# Mutating an antibody Fv against acylphosphatase

The starting design was an antibody Fv that sat with its light chain against a helix and neighbouring strands of acylphosphatase, and its heavy chain on the target's N-terminal loop.

Starting design: VH: EVQLQQSGPVLVKPGASVKISCKASGYTFTSYYMHWVRQSNGKSLEWIGRILPKNGKTSYKHNFKDKASLTVDKSSSTAYMELHSLTSEDSAVYYCARGPLRYWGQGTTLTVSS VL: QAVVTQESALTTSPGETVTLTCRSSTGAVLKSHSLNWVQEKPDHLFTGLIAGKYYRFPGVPARFSGSLIGDKAALTITGAQTEDEAIYFCALEINSQWVFGGGTKLTVL

Target: MGFENEKVISVRILVTGRVQGVGFRYFIKQTAAQHSVNGWVRNRDDGRVEIAAEGTRQQVDAFIQKVRRGTFFARVKAMDIQMHQPQNYIGFEIKATM

Co-folded model of the target and the binder:
């Protein structure tokens, strides 16, 4: 969890807003590829979108900024971002709804 | 459970030196910077410097370079700050904090009085 | 040297959302540099809340969130609780050195 001497950070994100049924998970997957972020994204039964994101601090910062902007159809109201231990994810996938 | 236990309060006269200790437990001591911060008049915080126990590398705030010396003892998981040429303006509560300012010690009150 | 400025005091009520801000005299620095949020509770009880502007430490209650709003860093408490009454400091990292803001006293009535 020390930002000061770690190469990779890992975060868990819960996104609130008009974020399901609007192509948002696909946007997130493409955005992760653009920023070399590994992890996954899924819808939650409570209407939120959940993201695991892993990369350098710069990669994750840029990814978060792009996701927060959303798209024409996906409107982000809030993002709850918590640090997690690195999981060494490979690639970025869309996971089943939970 | 991460804990940082600091040495007790100190009362000294101007011109003296003092060494404050910070004993760490509950994590890998060598893997995280140890920061030192002081709080004057119960209000403002000033960053003093940091040390990485793995290799002893230090960084200091410019105005503390000649005031503070940071060291560690890896075998006891203890960080130290020595403060030199003390004046009444150095009276404050001094804290150690594990990087990046996540876990803090309980503070050590330093009073410099003639 | 950069000056970091915070509101001196804010008052809120339990259940309300409150936002504390932190700005630098050199505003562009907030976009490119790390900023942390630290809480001081009574009897000198300090703990970190947020690192890197956005990232809540494990174990910190989910009601705390960090963001960048224009030229200010923000700490938002969604659904403030009486135990959130505390002083909140932001800390800006520049060239491996840290500069603290003056702290915001949050009162929860």
């Amino acid at each position: 969890m020390g930002f000061e001497n770690e190469k990779v950070i890992s975060v868990r994100i819960l996104v609130t807003g008009r974020v399901q049924g609007v192509g948002f998970r696909y946007f997130i997957k493409q955005t992760a590829a653009q920023h070399s972020v590994n992890g996954w994204v899924r819808n939650r039964d409570d209407g939120r979108v959940e993201i695991a994101a892993e990369g350098t601090r710069q990669q994750v910062d840029a990814f978060i900024q792009k996701v927060r902007r959303g798209t024409f159809f996906a409107r982000v109201k809030a993002m709850d971002i918590q640090m997690h231990q690195p999981q060494n994810y490979i690639g970025f996938e869309i996971k089943a709804t939970m | 459970e991460v804990q940082l236990q600091q040495s007790g309060p100190v009362l000294v006269k101007p011109g003296a030196s003092v060494k404050i200790s910070c004993k760490a437990s509950g994590y890998t001591f060598t893997s995280y910077y140890m920061h030192w911060v002081r709080q004057s008049n119960g209000k403002s915080l000033e960053w003093i410097g940091r040390i990485l126990p793995k290799n002893g590398k230090t960084s200091y705030k410019h105005n503390f370079k000649d005031k503070a010396s940071l060291t560690v003892d890896k075998s006891s998981s203890t960080a130290y700050m020595e403060l030199h040429s003390l004046t009444s303006e150095d009276s404050a509560v001094y804290y150690c904090a594990r990087g990046p300012l996540r876990y803090w010690g309980q503070g050590t009150t330093l009073t410099v009085s003639s | 040297q950069a000056v970091v400025t915070q509101e001196s005091a804010l008052t809120t009520s339990p259940g309300e959302t409150v936002t504390l801000t932190c700005r630098s005299s050199t505003g562009a620095v907030l976009k490119s540099h790390s900023l942390n949020w630290v809480q001081e509770k009574p009897d000198h009880l300090f703990t970190g809340l947020i690192a890197g502007k956005y990232y809540r430490f494990p174990g910190v209650p989910a009601r705390f969130s960090g963001s960048l709003i224009g030229d200010k860093a923000a700490l938002t408490i969604t659904g403030a609780q009486t135990e959130d009454e505390a002083i909140y400091f932001c800390a800006l990292e520049i060239n491996s050195q840290w500069v603290f803001g003056g702290g915001t006293k949050l009162t929860v009535l």

All structures and binding outcomes here were computed predictions, not measurements. Numbering runs sequentially along each chain, and binder residues are marked heavy or light.

Light Y55, in CDR-L2, lay against target F3, V11, V60, I64, I81 and M83 and hydrogen-bonded to target D61. Light R56 paired with the backbone of target I81 and M83 and salt-bridged target D80. Heavy H35 and R50 held target E4 through a hydrogen bond and a salt bridge.

## Trial 1: heavy L52->K, P100->E; light Y55->R

These mutations ranked far higher than the start, giving the current lead. Light R55 kept much of the hydrophobic packing and salt-bridged target D61, plausibly suiting a greasy patch with an acidic edge. Heavy E100 paired with target R57, and heavy K52 lay against target F3.

The pose shifted: target E4 lost its bonds to heavy H35 and R50 but gained a backbone bond to heavy S31. No single mutation could be credited.

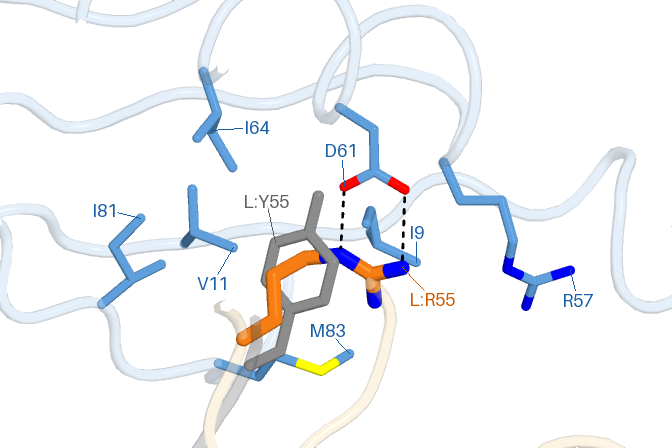
Light Y55->R among target I9, V11, R57, D61, I64, I81 and M83, with the old side chain gray, the new orange and the target blue. Dashes in these pictures mark polar contacts in a single prediction; a bond that most other predictions lack is treated as absent in the text.

## Trial 2: heavy Y32->K, Y33->W, E100->W; light F57->S

This set gave a far poorer predicted binder, with no reliable pose. Heavy Y32 and Y33 had covered target F3, E4 and K7. Lysine may have repelled target K7, and heavy W100 could not keep the salt bridge.

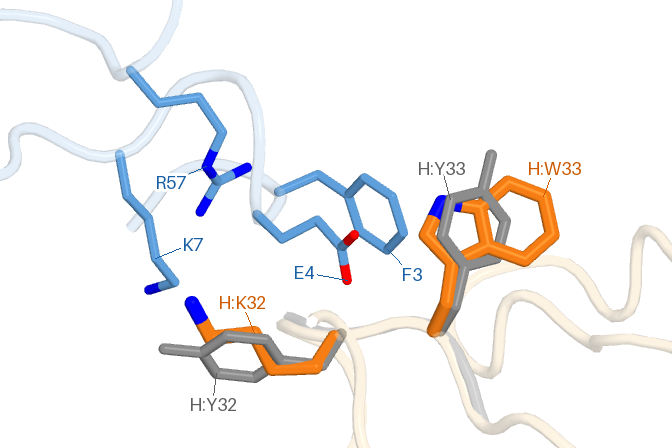
Heavy Y32->K and Y33->W, overlaid on the earlier pose, near target F3, E4, K7 and R57.

## Trial 3: heavy K52->L, K54->R; light Y54->T, R55->Y

The variant ranked far lower and could not be placed confidently. Light Y55 gave up the charge facing target D61, while threonine was probably too short to replace light Y54 against target I64, R68 and I81.

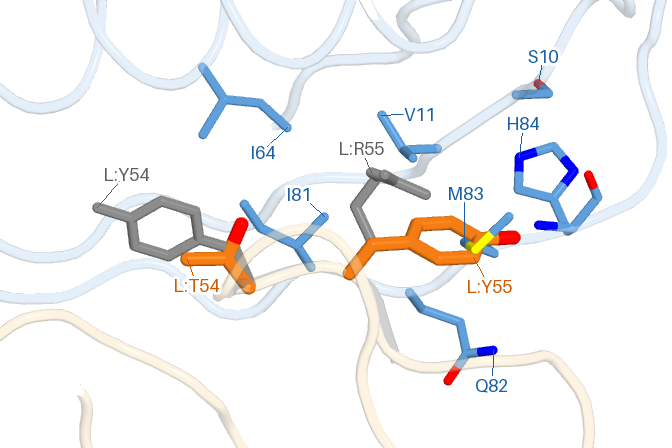
Light R55->Y and Y54->T, overlaid on the earlier pose, near target V11, I64, I81 and M83.

## Trial 4: heavy P53->T; light L30->A, F57->Y

The modelled interaction got stronger, and this became the current lead. Light Y57 preserved the backbone hydrogen bond to target Q82 and the contact with target M83. Heavy T53 and light A30 only grazed the target, but heavy K54 now reached target F3, perhaps because removing proline relaxed CDR-H2.

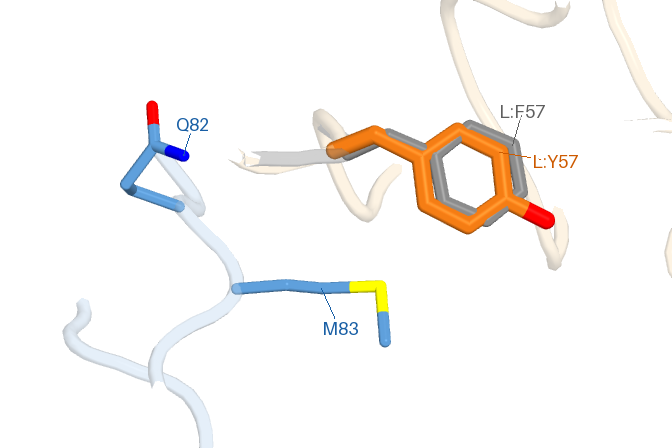
Light F57->Y beside target Q82 and M83.

## Trial 5: heavy T30->R, K52->V; light Y54->Q, R55->Y

Predicted binding weakened sharply, leaving the pose uncertain. Light Y54 had offered both a ring and hydrogen bonds to target Q65 and R68; glutamine could plausibly supply only the bonds. The salt bridge to target D61 was also forfeited.

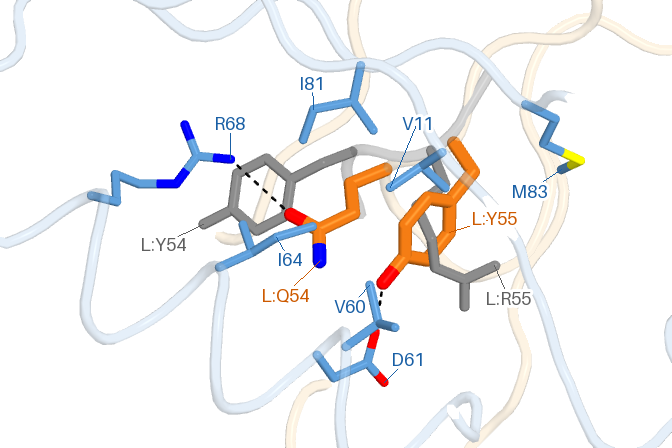
Light R55->Y and Y54->Q near target V11, D61, I64, R68 and I81.

## Trial 6: heavy S31->D; light S32->V, I94->G

The ranking stayed about level, so the current lead remained. Heavy D31 kept the backbone bond to target E4 and added a salt bridge to target K7, without net benefit. Neither light position made steady contact.

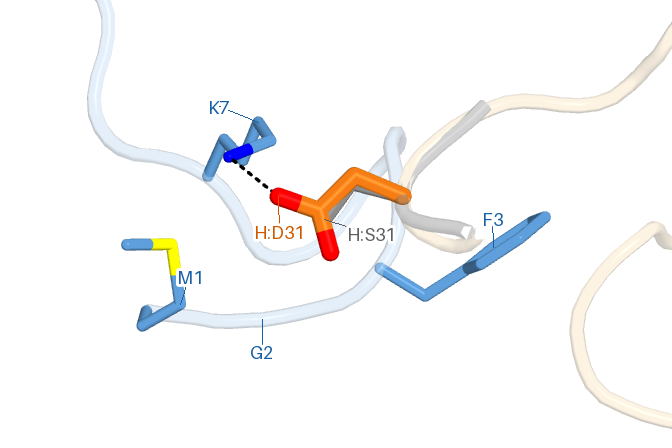
Heavy S31->D beside target M1, G2, F3 and K7.

## Trial 7: heavy Y32->Q, Y33->L; light R56->A

This design ranked far lower, with no dependable placement. Alanine could still offer backbone bonds, but not light R56's salt bridge to target D80. Both heavy-chain rings against target E4 disappeared too.

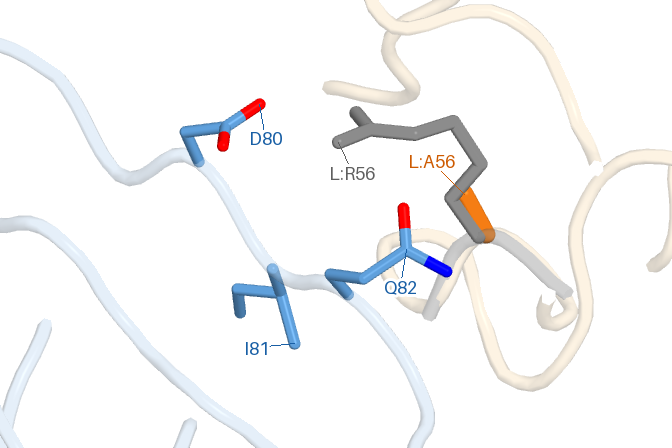
Light R56->A, overlaid on the earlier pose, beside target D80, I81 and Q82.

## Trial 8: heavy K52->L; light Y54->T, R55->Y

A far poorer predicted binder resulted, its pose unresolved. These mutations repeated trial 3 on the newer lead while sparing heavy K54. Together, changing the partners of target F3, R68 and D61 was enough for the drop.

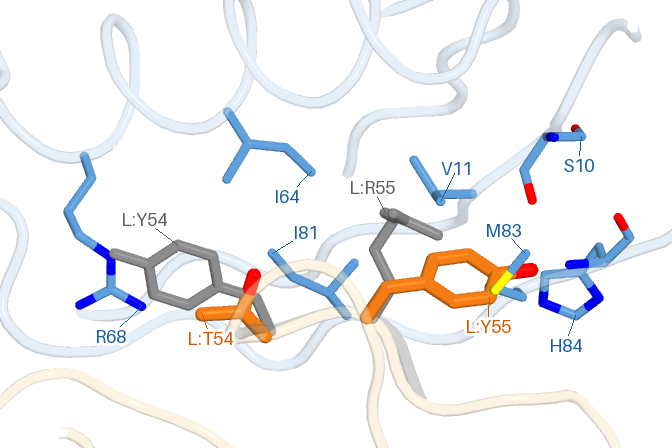
Light R55->Y and Y54->T, overlaid on the earlier pose, near target V11, I64, R68 and I81.

## Trial 9: heavy S31->Q, E100->V; light Y54->I, R55->E

The modelled interaction became much weaker, and no trustworthy pose emerged. Light E55 would have faced target D61 with a like charge. Heavy E100 only brushed target E4 in the current lead, so its loss may have mattered less.

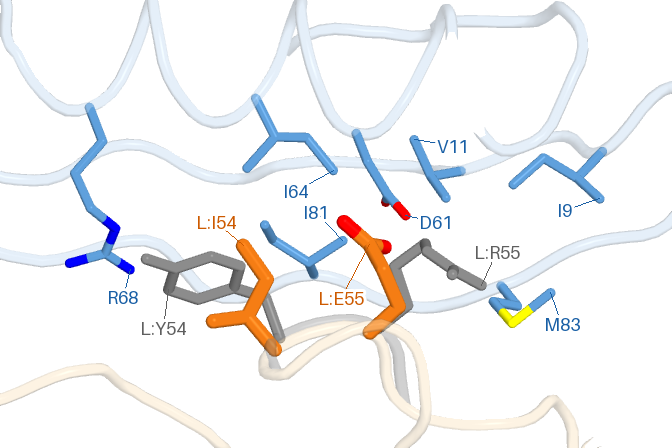
Light R55->E and Y54->I, overlaid on the earlier pose, near target D61, I64, R68 and I81.

## Trial 10: heavy S31->D, R102->M; light S32->V, I94->G

This combination ranked higher and became the current lead. Heavy D31 again salt-bridged target K7, but only heavy R102->M distinguished this design from trial 6. Neither residue at that position touched the target steadily, so the contacts did not explain the gain.

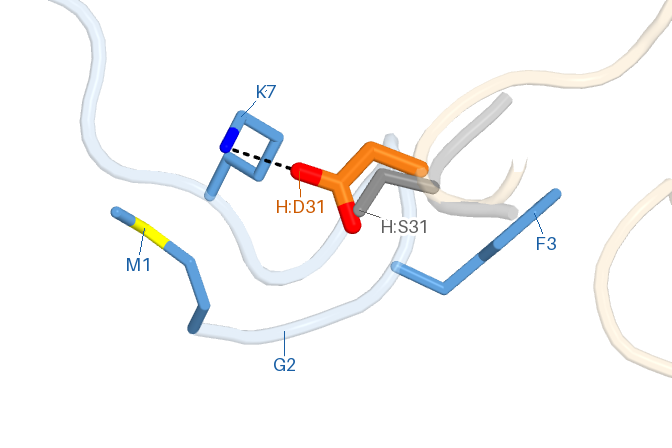
Heavy S31->D near target M1, G2, F3 and K7.

## Trial 11: heavy K52->L, T53->P; light A30->L, R55->Y

These reversions ranked far lower, without a credible pose. Keeping light Y54 did not rescue them. The lost salt bridge to target D61 was a likely cause, although heavy K52 had changed alongside every light R55->Y.

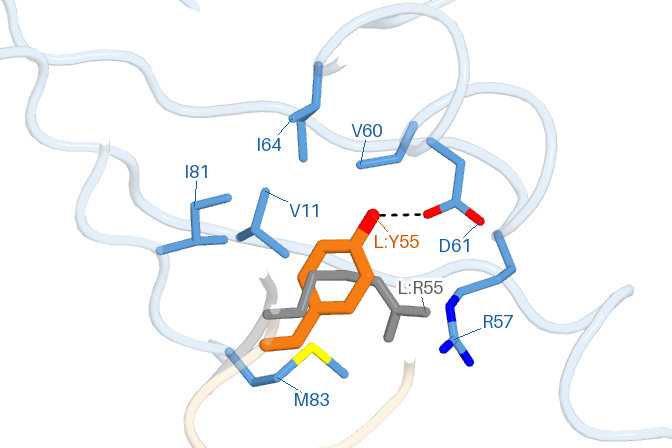
Light R55->Y among target V11, R57, D61, I64 and M83.

## Trial 12: heavy D31->Y, Y32->I; light Y57->R

Predicted binding fell steeply. Heavy Y31 lost hold of target E4 and K7, heavy I32 lay against target E6 and K7, and light R57 scarcely reached target M83. In the shifted pose, heavy K52 and K54 also left target F3.

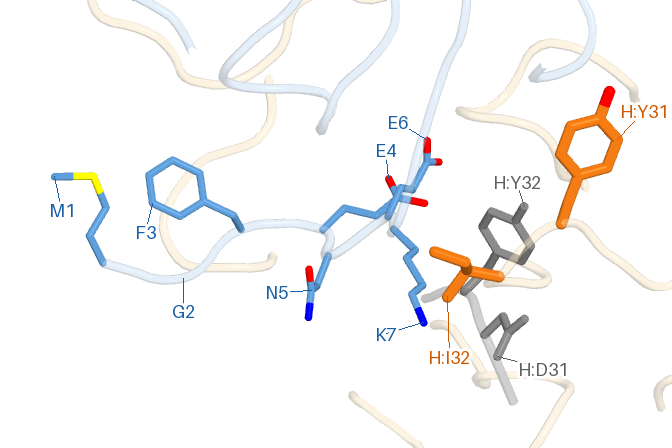
Heavy Y32->I and D31->Y beside target M1 through K7.

## Trial 13: heavy D31->I, Y32->F, G99->T; light R55->K

The design was a much poorer predicted binder, of uncertain placement. Heavy I31 could not pair with target K7. Light K55 kept its charge but lacked arginine's broad guanidinium group, a possible cost that was not isolated.

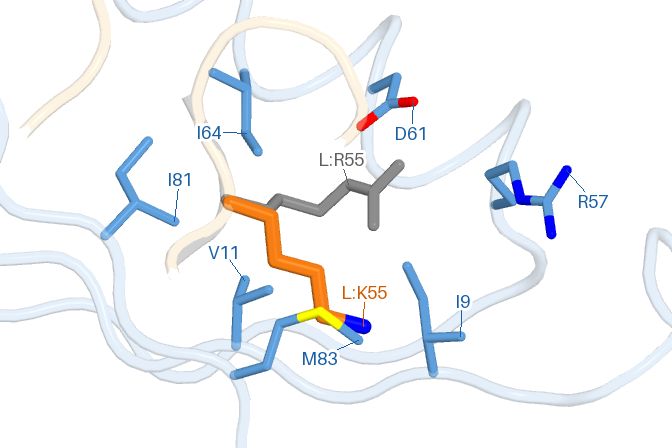
Light R55->K, overlaid on the earlier pose, near target I9, V11, D61 and I64.

## Trial 14: heavy Y32->H, K52->M, K54->I

This trio ranked far lower and yielded no convincing pose. Both lysines had rested against target F3, yet hydrophobic replacements did not suffice here. Histidine may also have covered target E4 and K7 less well.

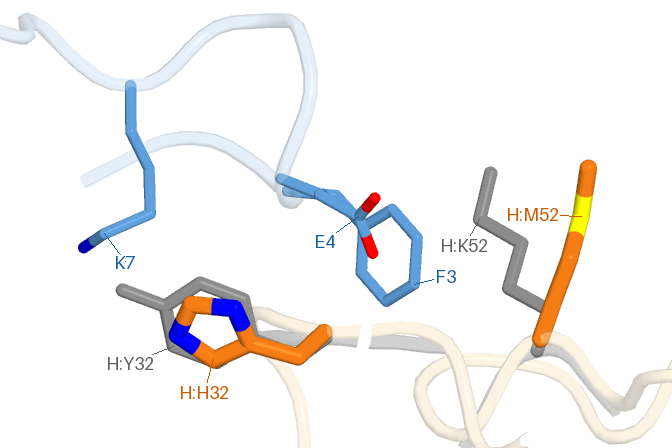
Heavy Y32->H and K52->M, overlaid on the earlier pose, near target F3, E4 and K7.

## Trial 15: heavy D31->T, Y32->R, E100->Y

The modelled interaction got weaker. Heavy T31 kept the backbone bond to target E4, and heavy Y100 hydrogen-bonded to target N5 and R57, but both positions lost their salt bridges. Heavy R32 brought a probably repulsive charge near target K7.

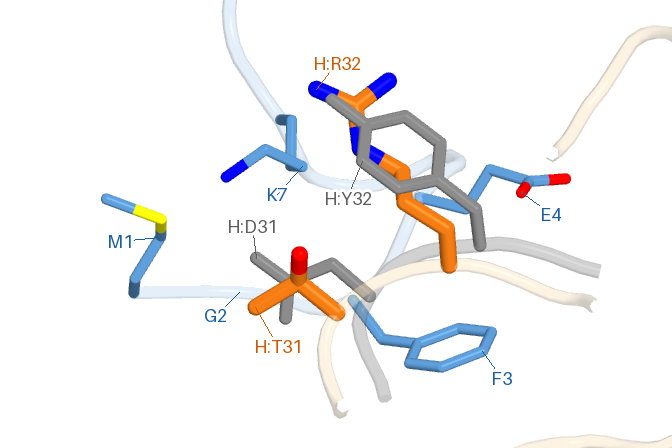
Heavy D31->T and Y32->R beside target M1, F3, E4 and K7.

## Trial 16: heavy K52->L, K54->Y; light A30->L

The variant ranked far lower and adopted a different pose. Heavy L52 and Y54 left target F3 for the area around target P86, while light L30 made no steady contact. The lysines may have helped set the orientation.

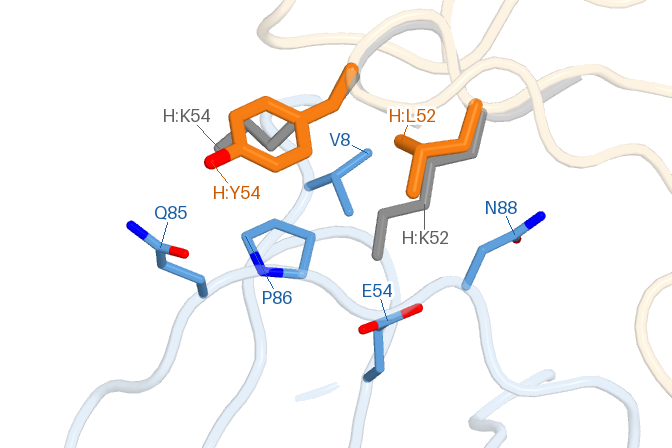
Heavy K52->L and K54->Y, with the old binder overlaid on the new pose, near target V8, P86 and N88.

## The resulting design

The best design came from trial 10, carried the mutations of trials 1, 4 and 10, and ranked far above the start with a confidently predicted interface.

Final design: VH: EVQLQQSGPVLVKPGASVKISCKASGYTFTDYYMHWVRQSNGKSLEWIGRIKTKNGKTSYKHNFKDKASLTVDKSSSTAYMELHSLTSEDSAVYYCARGELMYWGQGTTLTVSS VL: QAVVTQESALTTSPGETVTLTCRSSTGAVAKVHSLNWVQEKPDHLFTGLIAGKYRRYPGVPARFSGSLIGDKAALTITGAQTEDEAIYFCALEGNSQWVFGGGTKLTVL

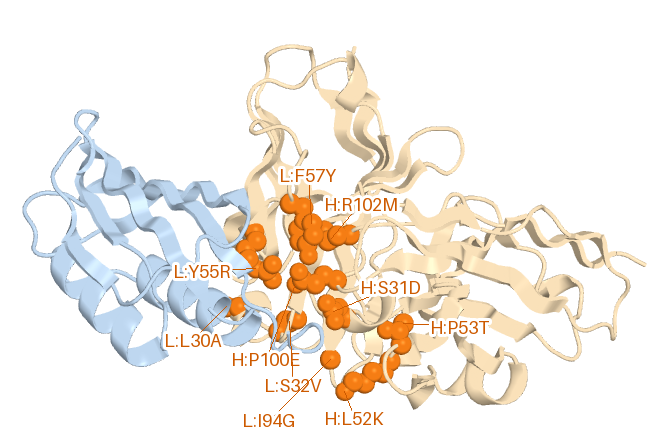
The final complex, with the target pale blue, the binder pale orange and side chains differing from the start as orange spheres.

On the light chain, the predictions favored a CDR-L2 combining packing with matched charges: arginine at light 55 across the hydrophobic patch to target D61, and arginine at light 56 along the strand at target D80. Aromatic residues flanked them, light 54 against target I64, R68 and I81, and light 57 against target M83.

On the heavy chain, they favored tyrosines at heavy 32 and 33 against the N-terminal loop, lysines at heavy 52 and 54 beside target F3, and glutamate at heavy 100 facing target R57. Aspartate at heavy 31 matched target K7, though its set of mutations gained only with heavy M102.

Most of these preferences were inferred from grouped mutations. The predictions argued against removing the arginines' charges, replacing the contacting tyrosines or lysines, and placing like charges beside target K7 or D61.